A nanobody against a DUF302 domain from Nitrososphaeria

A lone histidine, the only one in the sequence, sits on a strand of the DUF302 domain-containing protein from Nitrososphaeria. That strand, the helix near the end of the chain and both chain termini form the site for this 125-residue nanobody. Every structure and every change in binding described here is a computer prediction, and none is a measurement.

Target sequence: MVENLTTNLKEIGFGVLGILDFQKIFQSKGLVFDRQYKLLEVCNPIAAKTILDSNPELGLMLPCTIAVYSDEGHTVISLAKPSSILSITSDDSFKQLGLEIETKLIQSIDKIK

Starting nanobody: QVQLVESGGGSVQAGGSLRLSCAASGSVSSFNSMGWFRQAPGKEREGVAALRVDTGTPYYANSVKGRFTVSLDNAKNTVYLQMNSLKPEDTALYYCAAAPKYSETENGVRSKIYWGQGTQVTVSA

This is the structural model for those sequences.
């Protein structure tokens, strides 16, 4: 699924900057963690630059994250809403940008490929 | 909840054909998409074919284009995979997969992929 999702994201201008494989991380530390869990850091660089040019502190809210994990034999893909994250700013233009990003990201997770 | 039951696997010689079926519990109209994945021994599970339930638009992996056809029978709540011109490389456990439309959660947006138990396809030279 991660490879398929990465391909879908590239089609809409999003790169996967990194992947945190929590199952491997916890196993490497001797912790028992029986769930497959990967956290993807995804970024549209044009949108990210627009945000950081306006307010560099907003880098704390970037990149967007997508979780891919197992749940009772099923696969869950979960996206933190960019519109909700960016709504904490006082600049209403970032709320609209967040909605545009969110719409694109939803399309990438809403299909089997 | 959602149960997917595959059938139609078996052994066949190269050049042969098989038709896989996946019966869904409940109406397939509740799903956004359905499709087929496969996993050969020692390899990762890979997508084979899928379709959008609302439009019937199919998608195929390059390795199966022109040989495999995915289709849906809404009345029977069943998705099919017609596999023609089979090759030994097609030997794998074939899984049915289905995804409902995404849902909103308190913390975000979530999609879920339901899997069947799998049906074995073996293609001998």
């Amino acid at each position: 699924m991660v490879e398929n999702l990465t391909t879908n994201l590239k089609e809409i201008g999003f790169g996967v900057l990194g992947i945190l494989d929590f199952q491997k991380i916890f196993q490497s530390k001797g912790l028992v963690f029986d769930r497959q869990y990967k956290l993807l850091e995804v970024c549209n660089p044009i949108a990210a630059k627009t945000i950081l040019d306006s307010n560099p502190e907003l880098g704390l809210m970037l990149p967007c994250t997508i979780a891919v994990y197992s749940d009772e034999g099923h696969t869950v893909i979960s996206l933190a809403k960019p519109s909700s994250i960016l709504s904490i700013t006082s600049d209403d233009s970032f709320k609209q940008l967040g909605l545009e990003i969110e719409t694109k990201l939803i399309q990438s997770i809403d299909k089997i490929k | 909840q959602v149960q997917l039951v595959e059938s139609g696997g078996g052994s066949v010689q190269a050049g042969g054909s098989l038709r896989l079926s996946c019966a869904a519990s409940g109406s397939v109209s509740s799903f956004n998409s359905m499709g087929w994945f496969r996993q050969a021994p020692g390899k990762e599970r890979e997508g084979v074919a899928a379709l959008r339930v609302d439009t019937g638009t199919p998608y195929y992996a390059n390795s199966v284009k022109g040989r495999f056809t995915v289709s849906l029978d809404n009345a029977k709540n069943t998705v099919y995979l017609q596999m023609n011109s089979l090759k030994p490389e097609d030997t794998a456990l074939y899984y049915c997969a289905a995804a409902p439309k995404y849902s909103e959660t308190e913390n975000g947006v979530r999609s879920k992929i339901y899997w069947g138990q799998g049906t074995q396809v073996t293609v001998s030279a």

Numbering is sequential along each chain, without an antibody numbering scheme. At the start, CDR3 residues Val109, Ser111 and Ile113 pair their backbone with the target strand at Leu79, Ile77 and Thr75, while nanobody Tyr114 and Trp115 rest on target His74. CDR3 Glu104 forms a salt bridge with target Lys81, and CDR1 meets target Asp110 and Ile112. Each step edits the best nanobody so far, called the parent, and is compared with it.

The first step puts phenylalanine in place of Ser33 in CDR1, and it ranks far worse. The serine lies against target Ile112 and hydrogen bonds to its backbone. The variant has no reliable pose, perhaps because a large ring cannot fit this close approach. The parent stays.

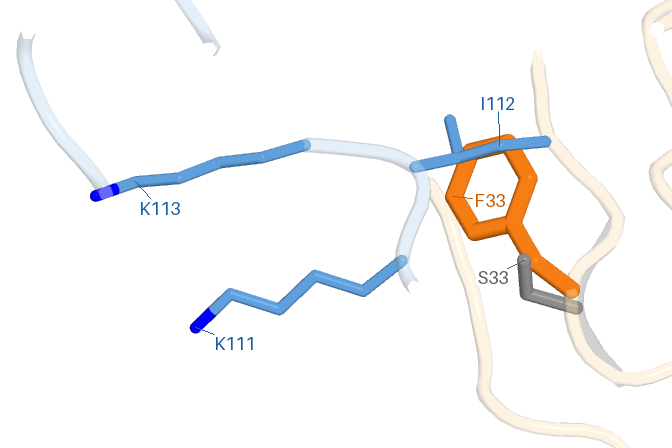
Phenylalanine in place of Ser33, overlaid on the parent's pose near target Lys111, Ile112 and Lys113, with the old side chain gray, the new one orange and target residues blue. These views use one predicted model apiece and draw its polar contacts as dashes; the discussion ignores those that don't recur across predictions.

Proline in place of Glu106 and valine in place of Gly108, both in CDR3, give a better predicted binder. The glutamate has no lasting contact, whereas the proline's backbone hydrogen bonds to target Ser84; position 108 only skims the strand either way. Nanobody Thr105 and Asn107 gain hydrogen bonds to target Lys81 and Ser84 respectively, though nanobody Asn32 loses its bond to the backbone of target Asp110. Both edits restrict backbone motion and may steady the loop, and both are carried forward.

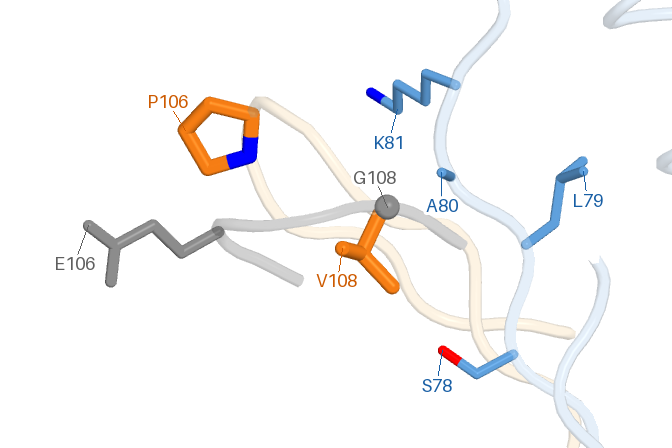
Proline in place of Glu106 and valine in place of Gly108, with target Ser78, Leu79, Ala80 and Lys81.

With aspartate in place of Asn107 and asparagine in place of Ile113, both in CDR3, the design ranks far worse. In the parent, Asn107 bonds to target Lys81 and Ser84, and Ile113 covers target Met1 while pairing with Thr75. No dependable pose emerges, so the cost cannot be divided between the added charge and the lost hydrophobic side chain. Both are dropped.

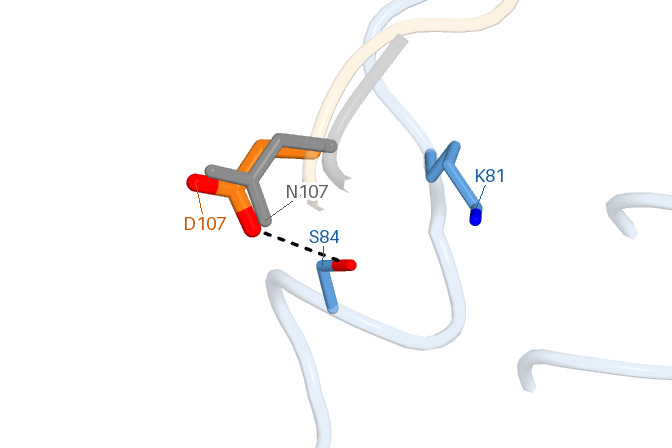
Aspartate in place of Asn107, with target Lys81 and Ser84.

Isoleucine in place of Glu104 with glutamate in place of Arg110 is expected to hurt badly. These CDR3 edits remove the acid that pairs with target Lys81 and reverse the charge lying over target Val76. Either could matter, and the variant's placement is too uncertain to show new contacts. The parent stands.

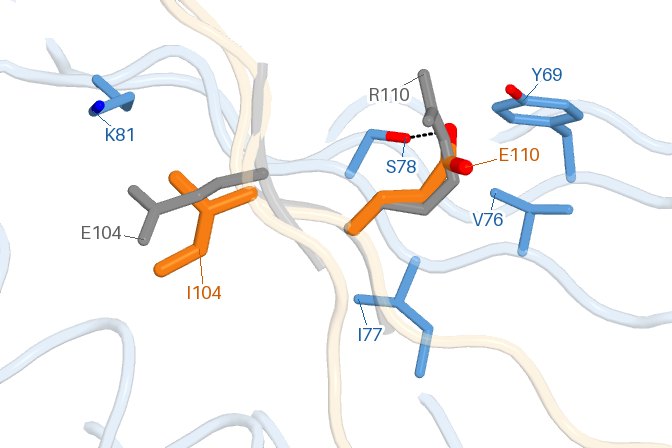
Isoleucine in place of Glu104 and glutamate in place of Arg110, with target Tyr69, Val76, Ile77, Ser78 and Lys81.

Serine in place of Ala50 in CDR2 and phenylalanine in place of Ser111 in CDR3 are together predicted to strengthen binding. Position 111 keeps its backbone pairing and trades a hydrogen bond to target Ile109 for a ring nestled against target Ile77, Ile106, Ile109 and Asp110. Meanwhile nanobody residues 33, 37, 50 and 99 leave target Ile112; Phe37 now meets target Lys113, which Ser50 just brushes. Covering the isoleucine patch is the likelier source of the gain, though neither edit is tested alone. This becomes the parent.

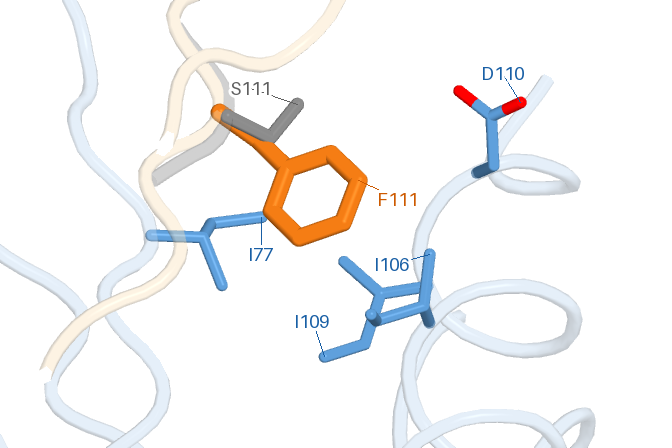
Phenylalanine in place of Ser111, with target Ile77, Ile106, Ile109 and Asp110.

Aspartate in place of Asn32 in CDR1 ranks better. The asparagine by now only grazes target Asp110, while the aspartate forms a salt bridge with target Lys113. That lysine leaves nanobody Phe37 and gains contact with Ala99 and a hydrogen bond from the backbone of Pro100. Securing it apparently outweighs the repulsion from target Asp110, and the edit is kept.

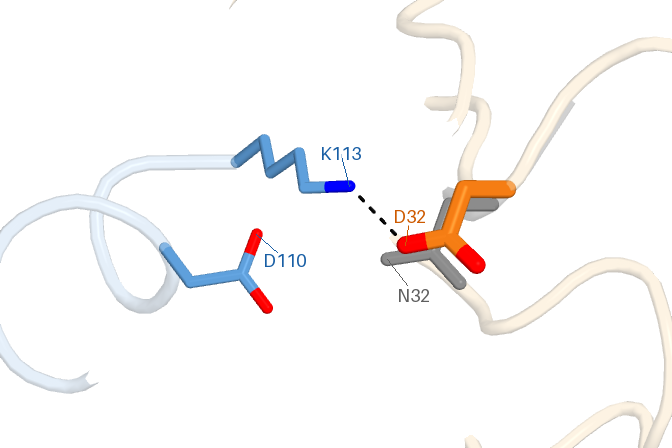
Aspartate in place of Asn32, with target Asp110 and Lys113.

Glutamine in place of Ser50 and tryptophan in place of Phe111 make a poorer predicted binder. The glutamine reaches the backbone of target Lys111, and the tryptophan still covers the isoleucines while hydrogen bonding to target Asp110. Nanobody Pro100, however, loses its bond to target Lys113. The larger side chains may displace the target's tail, and neither is retained.

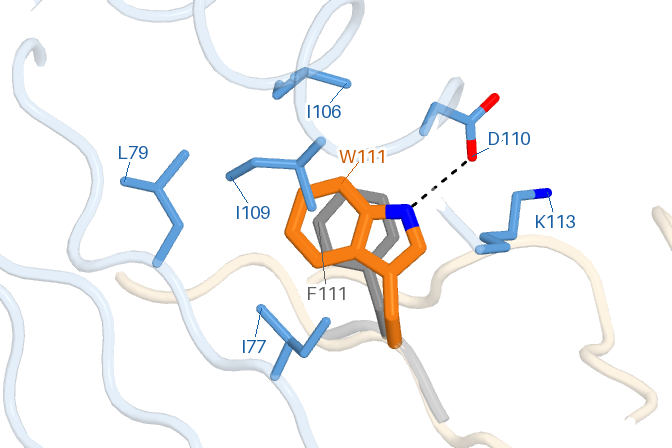
Tryptophan in place of Phe111, with target Ile77, Leu79, Ile106, Ile109, Asp110 and Lys113.

On its own, tryptophan in place of Glu104 ranks far worse. The ring lies on target Lys81 and Ile106 and ends the repulsion from target Glu102, but it cannot form the glutamate's salt bridge. New contacts from nanobody Ser33 and Ser50 to target Lys113 do not compensate. This suggests that charge pairing matters more here than covered surface, and Glu104 stays.

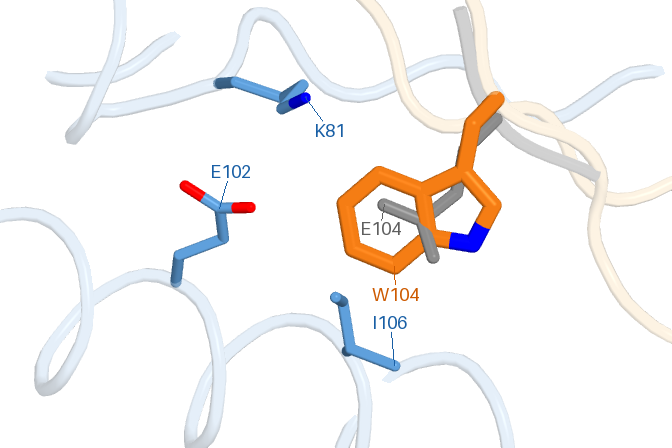
Tryptophan in place of Glu104, with target Lys81, Glu102 and Ile106.

Histidine in place of Val109, combined with tryptophan in place of Phe111, is predicted to weaken binding sharply. Both keep their strand pairing and add hydrogen bonds, to target Glu102 and Asp110 respectively, while nanobody Pro100 again lets go of target Lys113. A polar ring may suit target Leu79 and Ile106 less than valine does, or the enlarged residues may crowd each other. The parent is unchanged.

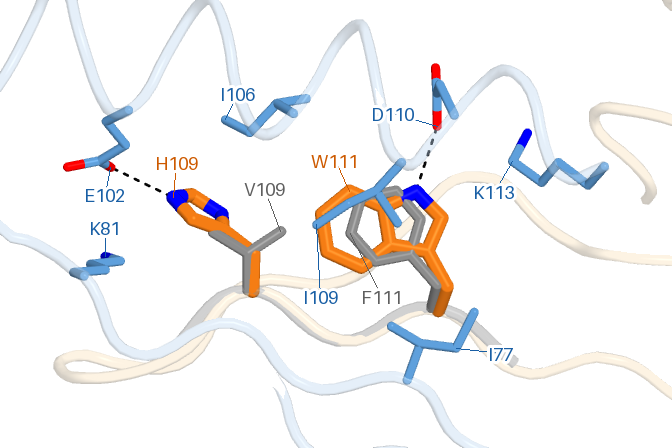
Histidine in place of Val109 and tryptophan in place of Phe111, with target Ile77, Lys81, Glu102, Ile106, Ile109, Asp110 and Lys113.

Leucine in place of Ser33 and leucine in place of Tyr102 yield a much poorer predicted binder. Leu33 presses on target Lys113, which the serine scarcely reaches, and Leu102 in CDR3 gives up most of the tyrosine's contact with target Ile106. Crowding in CDR1 and lost cover on the helix are both plausible causes. Neither edit survives.

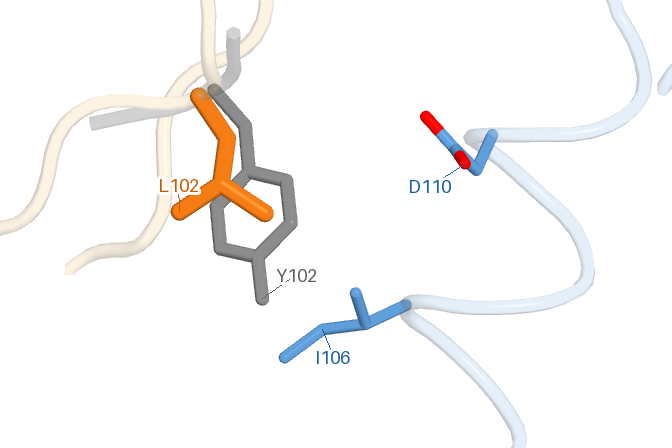
Leucine in place of Tyr102, with target Ile106 and Asp110.

Threonine in place of Arg110 ranks about level with the parent. The arginine rests on target Val76, whereas the threonine makes only glancing contact with target Val76, Ile77 and Ser78. The long, charged side chain seems to contribute little, but with no gain the parent stays.

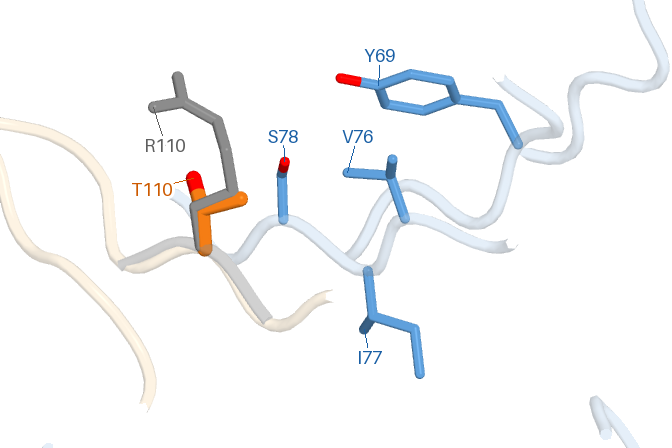
Threonine in place of Arg110, with target Tyr69, Val76, Ile77 and Ser78.

Serine in place of Pro100 and aspartate in place of Asn107, both in CDR3, are expected to hurt greatly. The aspartate keeps the asparagine's contacts with target Lys81 and Ser84, but the serine loses the proline's backbone bond to target Lys113. Nanobody Asp32 and Ala99 also release that lysine, and Tyr102 leaves target Ile106, as Ser33 and Phe37 return to target Ile112. The proline may help hold the loop in shape, although the added charge cannot be ruled out as a cause. Both edits are discarded.

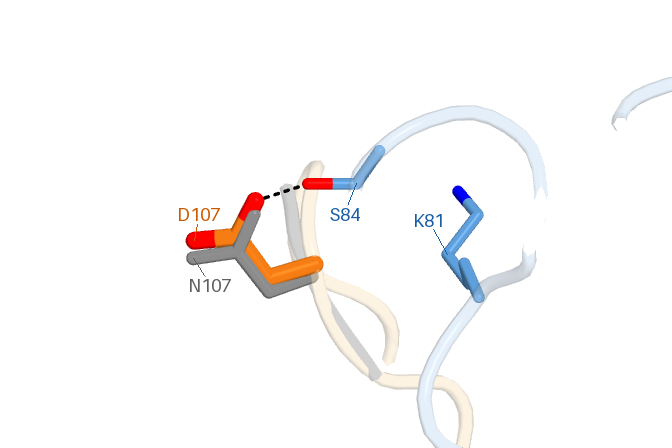
Aspartate in place of Asn107, with target Lys81 and Ser84.

The design with serine in place of Asp32 and glycine in place of Glu104 ranks far worse. Neither new residue holds a contact, so the salt bridges to target Lys113 and Lys81 disappear together. The result fits the earlier evidence for each acid, and the parent keeps them.

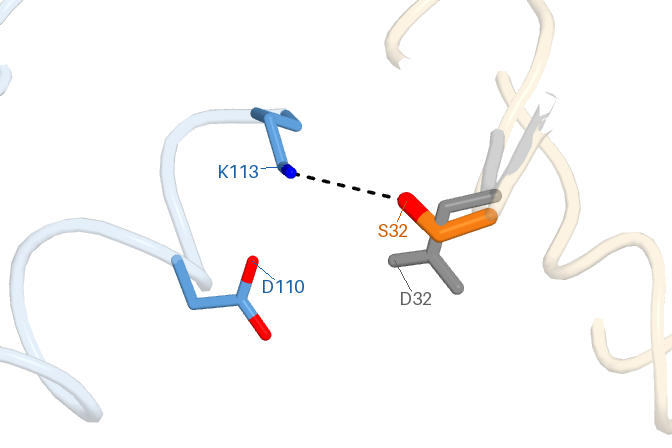
Serine in place of Asp32, with target Asp110 and Lys113.

Histidine in place of Ile113 is predicted to weaken binding. It preserves the contacts with target Met1 and Thr75 and adds a hydrogen bond to the backbone of target Ile112. Target Lys113 shifts from nanobody Ala99 and Pro100 toward Ser33, Phe37 and Ser50. That shift, or a more polar neighbour for the methionine, may explain the loss. The isoleucine remains.

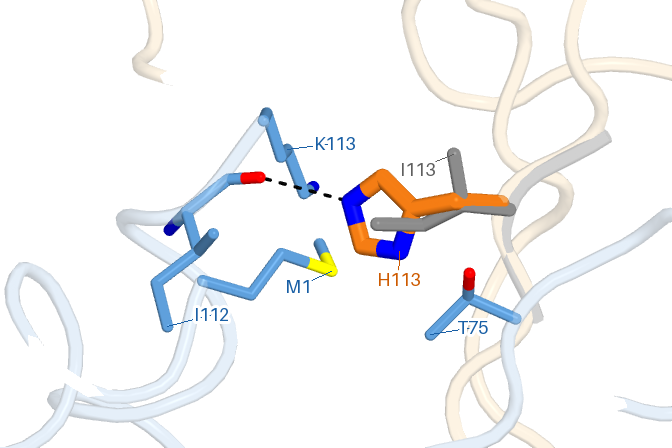
Histidine in place of Ile113, with target Met1, Thr75, Ile112 and Lys113.

Proline in place of Ser50 and valine in place of Arg110 leave predicted binding essentially unchanged. Position 50 still only brushes target Lys113, the valine sits lightly over the strand around target Val76, and nanobody Ile113 picks up contact with the lysine. Both positions appear to tolerate compact substitutes, and the parent carries on.

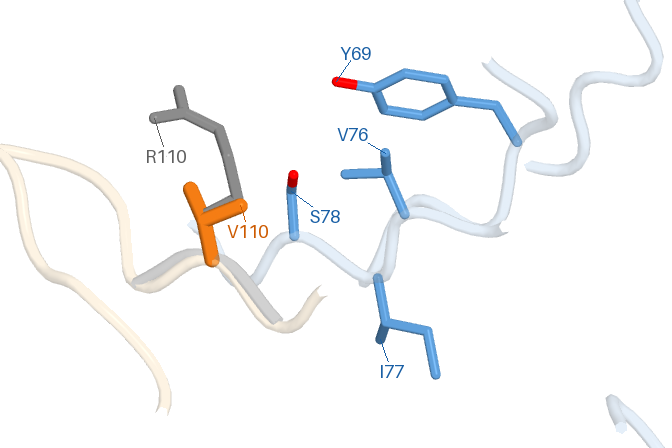
Valine in place of Arg110, with target Tyr69, Val76, Ile77 and Ser78.

Threonine in place of Asp32 with isoleucine in place of Val109 ranks worse. The isoleucine keeps the valine's contacts and extends to target Glu102. The threonine cannot form the salt bridge to target Lys113, which moves from nanobody Ala99 and Pro100 to Phe37. The missing charge is the likelier cause, and the pair is set aside.

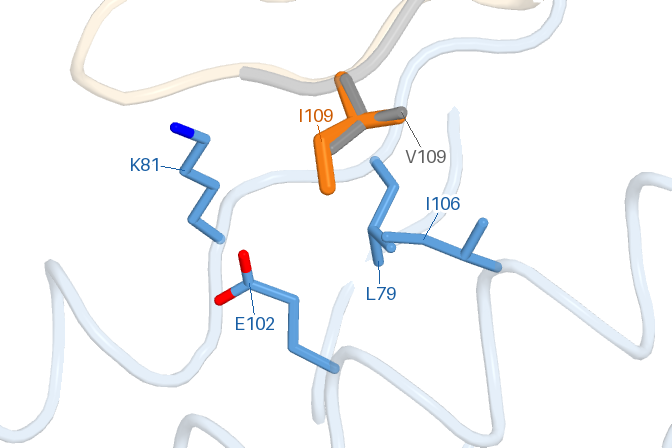
Isoleucine in place of Val109, with target Leu79, Lys81, Glu102 and Ile106.

With glutamine in place of Val108 and serine in place of Phe111, the nanobody is a far poorer predicted binder. The glutamine gains a hydrogen bond to target Ser78, and the serine restores the one to the backbone of target Ile109. However, the ring's cover of the isoleucine patch is gone, as is the salt bridge from nanobody Asp32. Polar bonds seem a poor exchange for that packing, though the glutamine may share the blame. The parent holds.

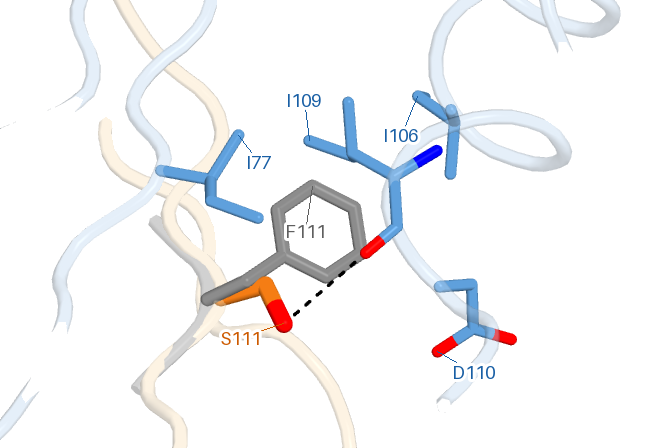
Serine in place of Phe111, with target Ile77, Ile106, Ile109 and Asp110.

Alanine in place of Asp32 is expected to hurt. It removes both the repulsion from target Asp110 and the salt bridge to target Lys113, and makes no lasting contact of its own. As a single edit, it supports the view that the attraction is worth more than the repulsion costs. Asp32 stays.

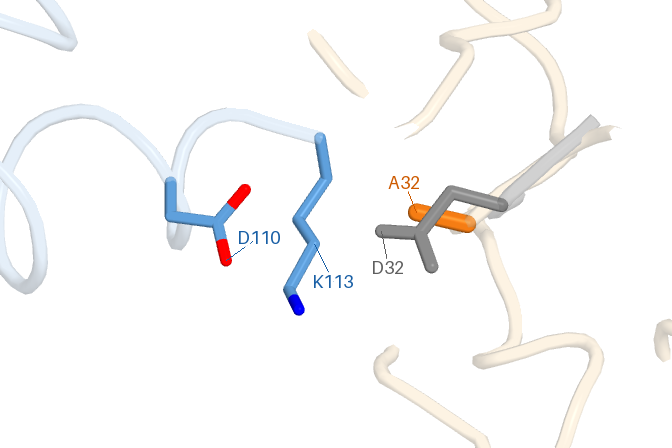
Alanine in place of Asp32, with target Asp110 and Lys113.

The best design overall comes from the sixth step and carries Asp32, Ser50, Pro106, Val108 and Phe111. It ranks far better than the starting nanobody, and its interface is predicted with confidence.

Final nanobody: QVQLVESGGGSVQAGGSLRLSCAASGSVSSFDSMGWFRQAPGKEREGVASLRVDTGTPYYANSVKGRFTVSLDNAKNTVYLQMNSLKPEDTALYYCAAAPKYSETPNVVRFKIYWGQGTQVTVSA

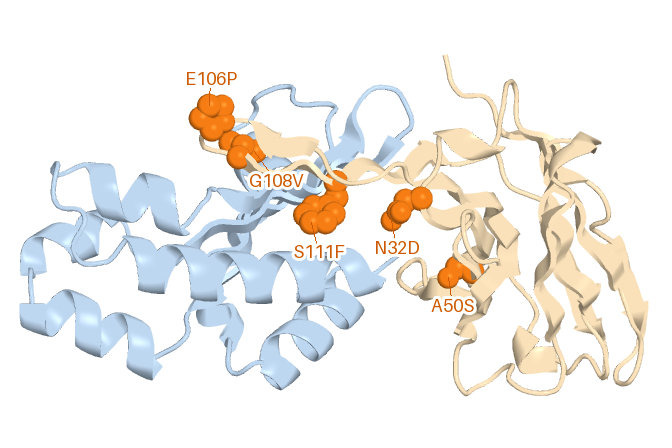
The final complex, with the target pale blue, the nanobody pale orange and side chains that differ from the start as orange spheres.

The predictions favor a CDR3 that pairs with target Thr75, Ile77 and Leu79 and offers nonpolar side chains along that stretch: valine at 109, phenylalanine at 111 over target Ile77, Ile106 and Ile109, and isoleucine at 113 beside target Met1. They also favor acids at nanobody positions 32 and 104, facing target Lys113 and Lys81, even with like charges nearby. The best design keeps Pro100 by the target's tail, Tyr102 on its helix and Pro106 and Asn107 at target Ser84, although these are only ever edited in pairs. Nanobody position 110 accepts threonine or valine, and position 50 appears to tolerate compact residues.

The predictions argue against bulk at nanobody position 33, histidine at 113 and the removal of either acid. Designs with tryptophan at 111 or aspartate at 107 also rank worse, always alongside another edit. An extra hydrogen bond is no guarantee of a gain here, especially when it comes with lost packing on the isoleucines or a disturbed hold on target Lys113.